# Variants of a minibinder against RuvC

The target was the crossover junction endodeoxyribonuclease RuvC from Planctomycetota.

Target sequence: MTNPPSHATHSHKTPSSDLSAPSSTRILGIDPGLQITGYGIVDLLPNQLEPVLIEAGVFKFSSKHSVESRLVSLYDDVTSLITELKPQELAIEKLYAHYKHPNTAIIMGHARGTILLAAKQHNLTINHLAANEVKKSVTGYGHASKSQMQLAVQSQCNLPQLPEPPDVADAIAVALTHARRRAFENL

Starting binder: MEINKDFTEEELEELFSKVEYIKEEGAYYLQDEKKGEYIIVKKSNLSAQRMAYAVVRFLRSVEREE

Predicted complex (target, then binder):
């Protein structure tokens, strides 16, 4: 019989200080799709109003595969991203009722639902943003074009190249918009 | 099983040899010449270990599209 490790300091002290003093908040922004899903991860650091871009990129899926197979791949990608980078919050755009192509809207809804499922299973706080809010926050215009979004993200994140494809820029924009809103809430 | 997995220097060299990247102030881009896939990794406070995770994520996506 050995002495138990009764003084394991980190195992018995749950870090409950998250509510009493703000620490770094990591936000995952996602632009959903079953051909290309964009993601962007930013940190909002204590005492800073502007978030810092940590990583951004895309998950690509082949149209040769069934919708069901692509949904599994998307779930696995998002889950892997969450477990590796450990964001606390998800930011994602609201769906519009005015889609011109109803079948495309249905498929986007499937992708969005899969992302929400993965995020909720990992206890992320889920934040829904209006598309015009995102565009206005990043470009100053609620109806910005894709190229205006790419240029604005490039400038604001000090990127040496234009973020490509546009899905990356959209995902970064979603993350930036929520992070800035969170920063004002902390004031 | 370790809670903090670290790549060895040999593993890092192998991973970084599998990608093309642009080293510039403010960001790193990972790309595949044939597919044009990108992952943007911000330079700030980035360790080689964090970069390696991004490389693994990128390679996983490229492999799947084939």

All structures and binding outcomes described here were computed predictions, and none came from an assay.

## 1. Positions 27 and 54

The binder received tyrosine in place of Ala27, which rested on target Pro160, and proline in place of Ala54, which grazed target Glu55. Predicted binding was stronger than in the starting design, and this variant became the parent sequence. Tyr27 packed against target Leu53 and Leu159, and Pro54 against Glu55. The ring probably covered hydrophobic surface beyond alanine's reach, though neither swap was tested alone.

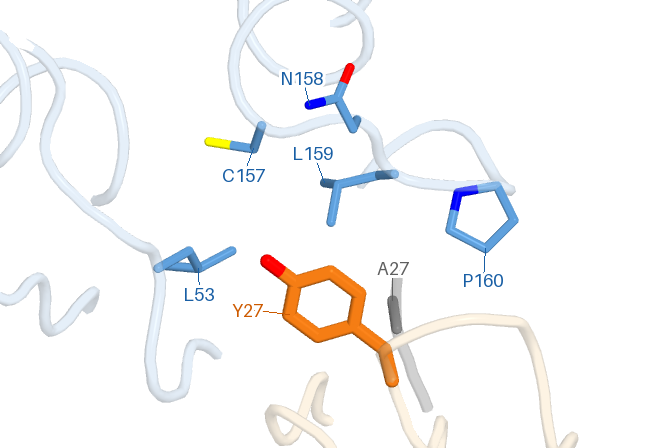
Tyrosine (orange) in place of Ala27 (gray), with target Leu53, Leu159 and Pro160 (blue). Each close-up shows one of several predicted models, with close polar atoms joined by dashes; the discussion ignores those that don't recur across predictions.

## 2. Positions 29 and 64

Arginine went in place of Tyr29, which touched target Pro160, and serine in place of Arg64. That arginine had formed a salt bridge with target Asp77, hydrogen-bonded to the Lys60 backbone and leaned on Phe61 and Ser73. The pair was highly unfavorable for predicted binding, and no reliable placement emerged. Serine was probably too short to replace those contacts, though losing the tyrosine may also have mattered.

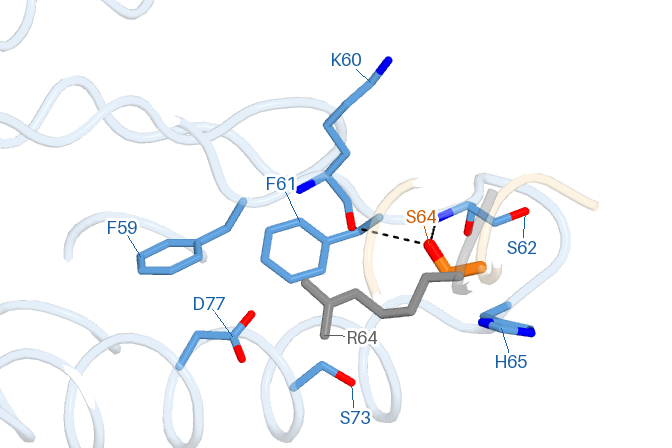
Serine in place of Arg64, with target Lys60, Phe61 and Asp77.

## 3. Positions 27 and 40

This variant had alanine in place of Tyr27, which contacted target Leu53 and Leu159, and proline in place of Ile40, a second-strand residue that touched target Leu159 and paired backbones with Ala56. Estimated affinity was far lower than the parent's, and the binder's position became uncertain. Proline, lacking the amide hydrogen used in strand pairing, was the likelier cause, since the starting design had tolerated Ala27.

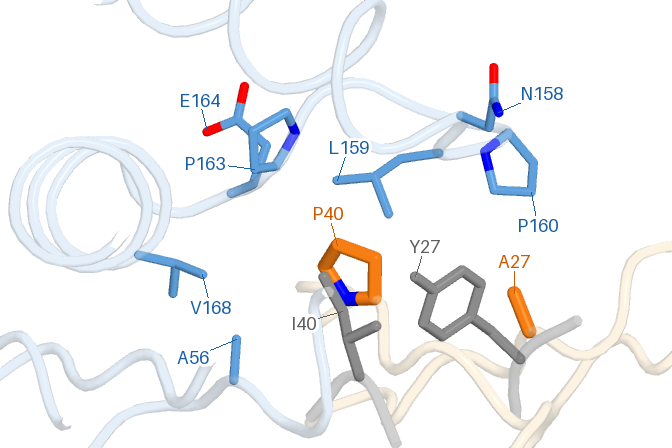
Proline in place of Ile40 and alanine in place of Tyr27, with target Ala56 and Leu159.

## 4. Positions 5, 50, 57 and 64

The swaps were threonine in place of Lys5, lysine in place of Arg50, glutamate in place of Arg57 and proline in place of Arg64. Lys5 had no lasting contact, while the arginines, all on the second helix, shared salt bridges to target Glu55, Asp77 and Glu84. Modelled binding was much weaker than in the parent, with no dependable docking. Charge reversal and a proline-distorted helix were both plausible causes.

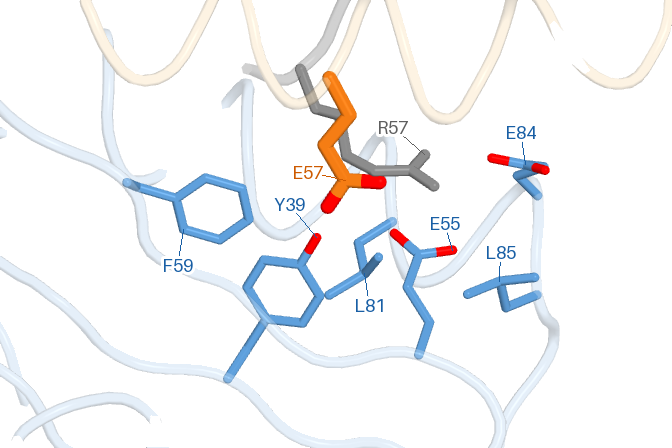
Glutamate in place of Arg57, overlaid on the parent's pose, with target Glu55 and Glu84.

## 5. Positions 6 and 64

Leucine went in place of Asp6, a loop residue without steady contacts, and tyrosine in place of Arg64, the partner of target Asp77 and Phe61. The swaps were unfavorable for predicted binding, and the complex could not be modelled with confidence. A rigid, uncharged ring may have been unable to reproduce arginine's polar contacts.

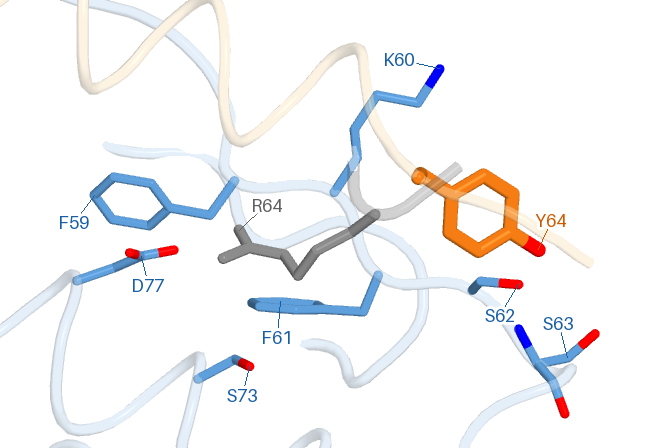
Tyrosine in place of Arg64, overlaid on the parent's pose, with target Phe61 and Asp77.

## 6. Positions 37, 38, 54 and 65

This variant had serine in place of Glu37, isoleucine in place of Tyr38, alanine in place of Pro54 and alanine in place of Glu65. Both glutamates had formed salt bridges with target Lys60. Tyr38 had contacted target Leu162 and Glu164, and Pro54 target Glu55. Affinity was estimated to be far higher than the parent's, and all four swaps were carried forward.

Ile38 paired backbones with target Val58 and packed against it and Glu164, while the three small residues only brushed the target. Isoleucine's preference for strands and alanine's for helices may both have helped. The salt bridges to Lys60 appeared dispensable.

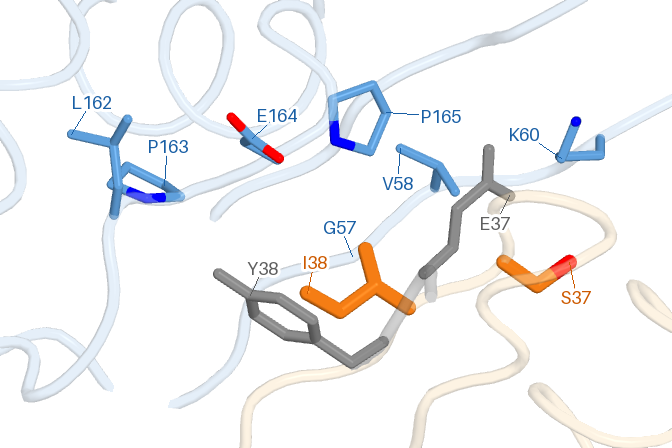
Isoleucine in place of Tyr38 and serine in place of Glu37, with target Val58, Lys60 and Glu164.

## 7. Positions 27 and 64

Tryptophan went in place of Tyr27, which contacted target Leu53, Cys157 and Leu159, and glutamine in place of Arg64, still bridged to target Asp77. Predicted binding was about as strong as in the parent sequence, which was retained. Trp27 covered both leucines and target Pro160. Gln64 hydrogen-bonded to target Asp77 and the Lys60 backbone and lay against Phe61, suggesting that a long, neutral hydrogen-bond donor could serve here.

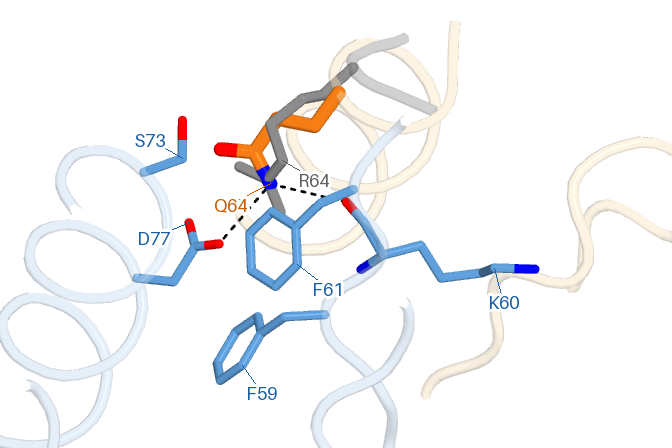
Glutamine in place of Arg64, with target Lys60, Phe61 and Asp77.

## 8. Positions 29, 48, 64 and 66

The swaps were glutamate in place of Tyr29, valine in place of Ala48, valine in place of Arg64 and alanine in place of Glu66. Tyr29 had touched target Pro160 and Gln161, Arg64 the target's Asp77 site, and Glu66 target Lys64; Ala48 had no regular partner. The set was strongly unfavorable for computed binding and gave no trustworthy pose. Valine's short, nonpolar side chain and the missing ring were likely contributors.

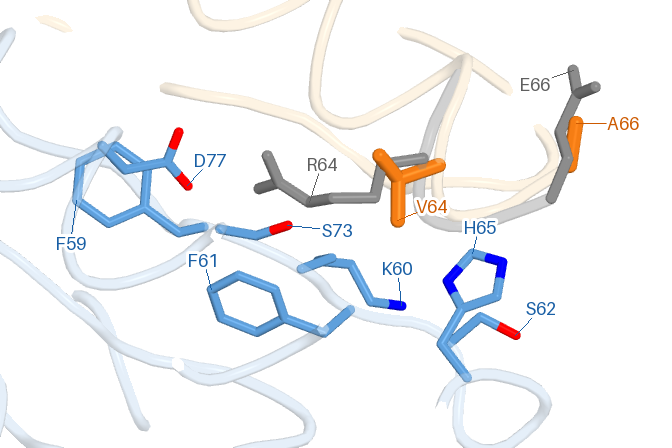
Valine in place of Arg64 and alanine in place of Glu66, overlaid on the parent's pose, with target Phe61 and Asp77.

## 9. Positions 24, 29, 38 and 50

This variant had isoleucine in place of Glu24, lysine in place of Tyr29, arginine in place of Ile38 and aspartate in place of Arg50. Glu24 and Tyr29 had touched target Pro160 and Gln161, Ile38 had paired with target Val58, and Arg50 had bridged to target Glu55. Estimated affinity fell far below the parent's.

The binder shifted: Arg38 bridged to target Glu55 and Glu84, Asp50 lost steady contact, and Ile40 no longer paired with target Ala56. The acidic patch may have repelled the aspartate and drawn in the new arginine, displacing the strand.

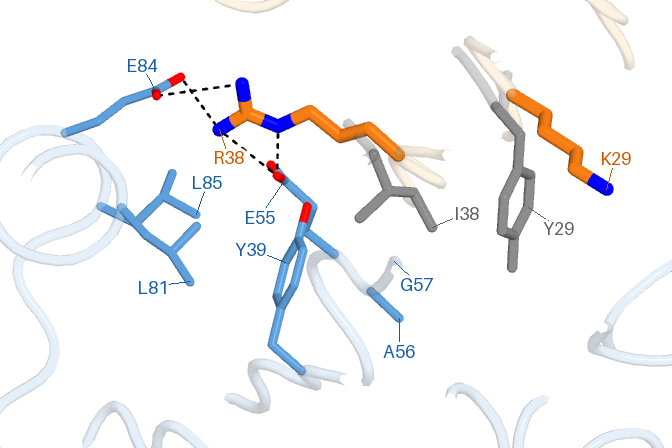
Arginine in place of Ile38 and lysine in place of Tyr29, with the parent overlaid on the new pose and target Glu55 and Glu84 drawn.

## 10. Positions 16 and 53

Serine went in place of Phe16, a first-helix residue without steady target contact, and threonine in place of Tyr53, which leaned on target Glu84. Predicted binding was much weaker than in the parent. Thr53 still touched Glu84, and although binder Glu24 lost its hold on the target, the contacts did not clearly explain the drop. Removing two aromatic rings may have destabilized the binder's fold.

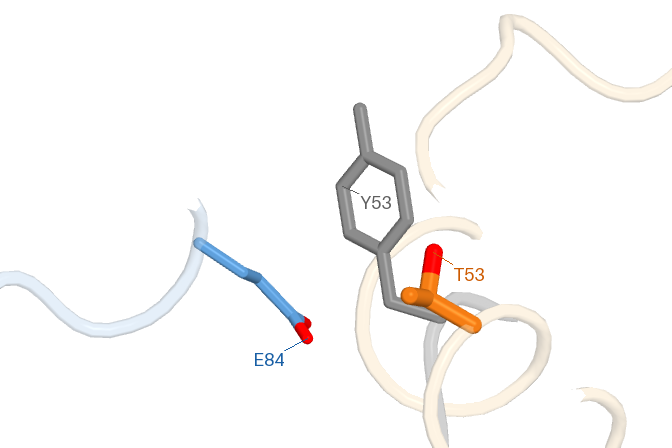
Threonine in place of Tyr53, with target Glu84.

## 11. Positions 31 and 57

Glycine went in place of Gln31, which skimmed target Gln161, and lysine in place of Arg57, which bridged target Glu55 and Glu84 and rested on Leu81. The pair was unfavorable for modelled binding. Lys57 kept both salt bridges but lay against target Phe59 instead, and binder Ile38 lost its backbone pairing. Arginine's shape may have mattered beyond its charge, or glycine may have loosened the first strand.

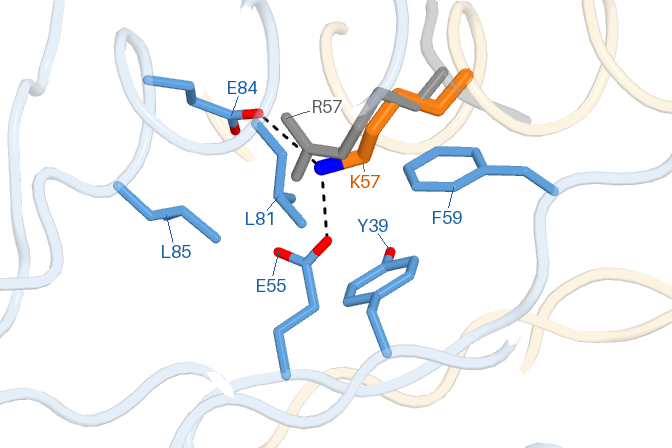
Lysine in place of Arg57, with target Glu55, Phe59, Leu81 and Glu84.

## 12. Positions 24 and 39

The swaps were glutamine in place of Glu24, a loop residue touching target Pro160 and Gln161, and leucine in place of Ile39, which contacted target Glu55. Affinity was estimated to be higher than the parent's, and this variant became the parent sequence.

Gln24 hydrogen-bonded to the backbone of target Asn158, while Leu39 stayed on Glu55. Binder Ile38 traded its backbone pairing for packing against target Gly57 and Pro163. Unlike glutamate, glutamine can donate a hydrogen bond, which may have helped, but the swaps were not separated.

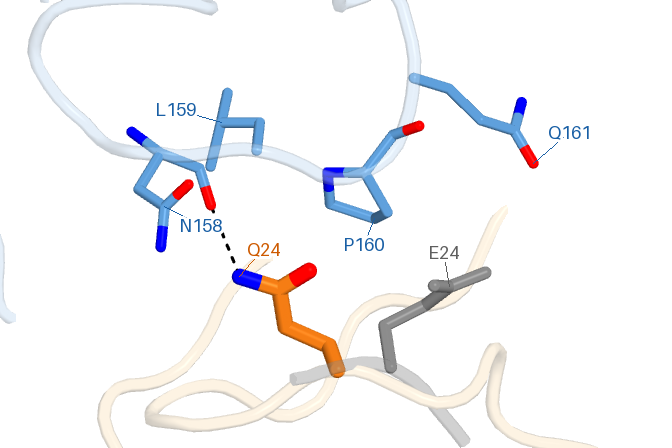
Glutamine in place of Glu24, with target Asn158 and Pro160.

## 13. Positions 25 and 66

Tyrosine went in place of Glu25, a loop residue with no lasting contact, and lysine in place of Glu66, which grazed target Lys64. Computed binding was weaker than in the parent. Tyr25 covered target Asn158, Leu159 and Pro160, while Lys66 stayed peripheral. Binder Gln24 lost its contact with Pro160, so the ring may have disturbed a site that was already occupied.

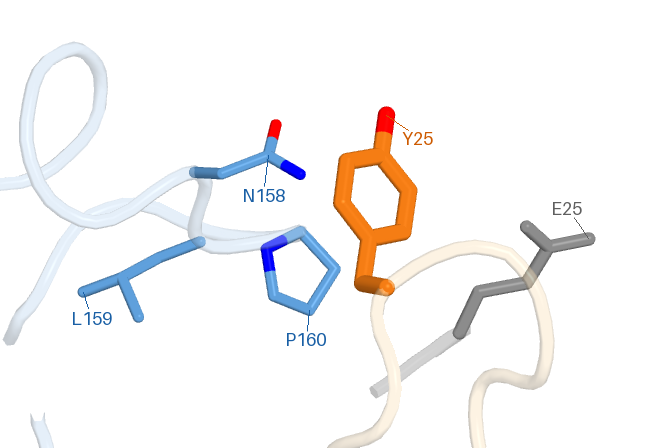
Tyrosine in place of Glu25, with target Asn158, Leu159 and Pro160.

## 14. Positions 21 and 57

This variant had phenylalanine in place of Tyr21, which lacked steady contacts, and glutamate in place of Arg57, the partner of target Glu55 and Glu84. The swaps were very unfavorable for predicted binding. Glu57 made neither salt bridge and sat near target Asp77. Placing a negative charge among acids was a likelier cause than the conservative change at position 21.

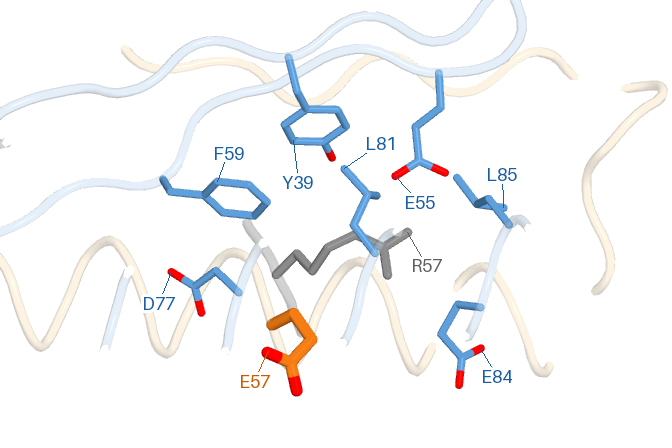
Glutamate in place of Arg57, with target Glu55, Asp77 and Glu84.

## 15. Positions 35 and 42

Serine went in place of Lys35, which touched target Glu164, and arginine in place of Lys42, which lay against target Val52 and paired backbones with Ile54. Estimated affinity was close to the parent's, and neither swap was kept. Ser35 made a backbone hydrogen bond to target Lys60. Arg42 reproduced lysine's contacts, probably because they relied on the backbone and aliphatic stem that both share.

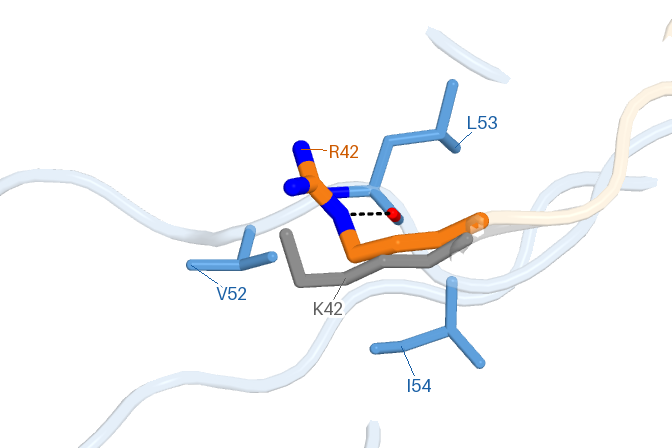
Arginine in place of Lys42, with target Val52, Leu53 and Ile54.

## 16. Positions 36 and 40

Tyrosine went in place of Gly36, which brushed target Val58, Lys60 and Pro165, and arginine in place of Ile40, which packed against target Ala56 and Leu159. Predicted binding was far weaker than in the parent. Both new residues made only glancing contact, and the backbone pairing with Ala56 disappeared. A long, charged side chain probably suited this hydrophobic site poorly, though the loop may also have needed glycine's flexibility.

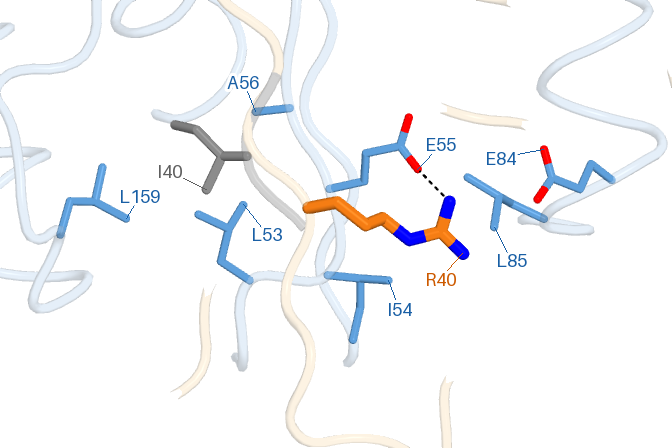
Arginine in place of Ile40, with target Ile54, Glu55, Ala56 and Leu159.

## The best design and what the predictions favored

Variant 12, which included the swaps retained from variants 1 and 6, was the best design. Its interface was modelled confidently, and its predicted binding was far stronger than the starting binder's.

Final sequence: MEINKDFTEEELEELFSKVEYIKQEGYYYLQDEKKGSILIVKKSNLSAQRMAYAVVRFLRSVERAE

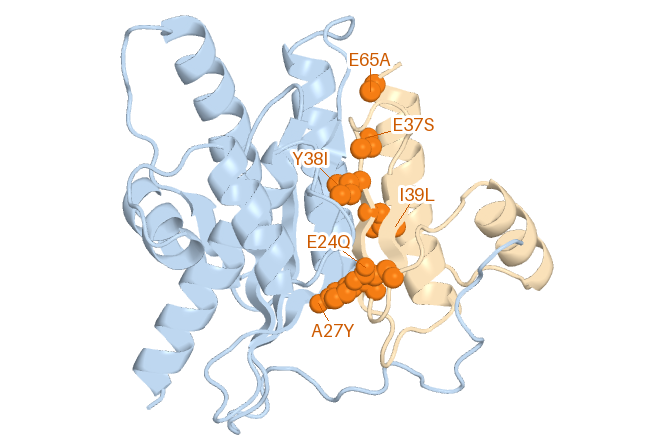
The final complex, with the target pale blue, the binder pale orange and side chains changed from the start as orange spheres.

Because swaps always came in groups, preferences at single positions were inferred. The predictions favored a binder strand paired with target Ile54 and Ala56, carrying aliphatic residues at positions 38 to 40 and lysine or arginine at 42. Against target Leu53 and the loop around Pro160, they favored aromatic rings at binder positions 27 and 29 and glutamine at 24. On the binder's second helix, they favored arginines at 50 and 57 facing target Glu55 and Glu84, and arginine or glutamine at 64 facing target Asp77. Small residues sufficed at binder positions 37 and 65.

The predictions disfavored binders with acids at 50 or 57, proline or arginine at 40, arginine at 38, charges at 29, or short or rigid side chains at 64. They also argued against removing the binder's Phe16 and Tyr53 together.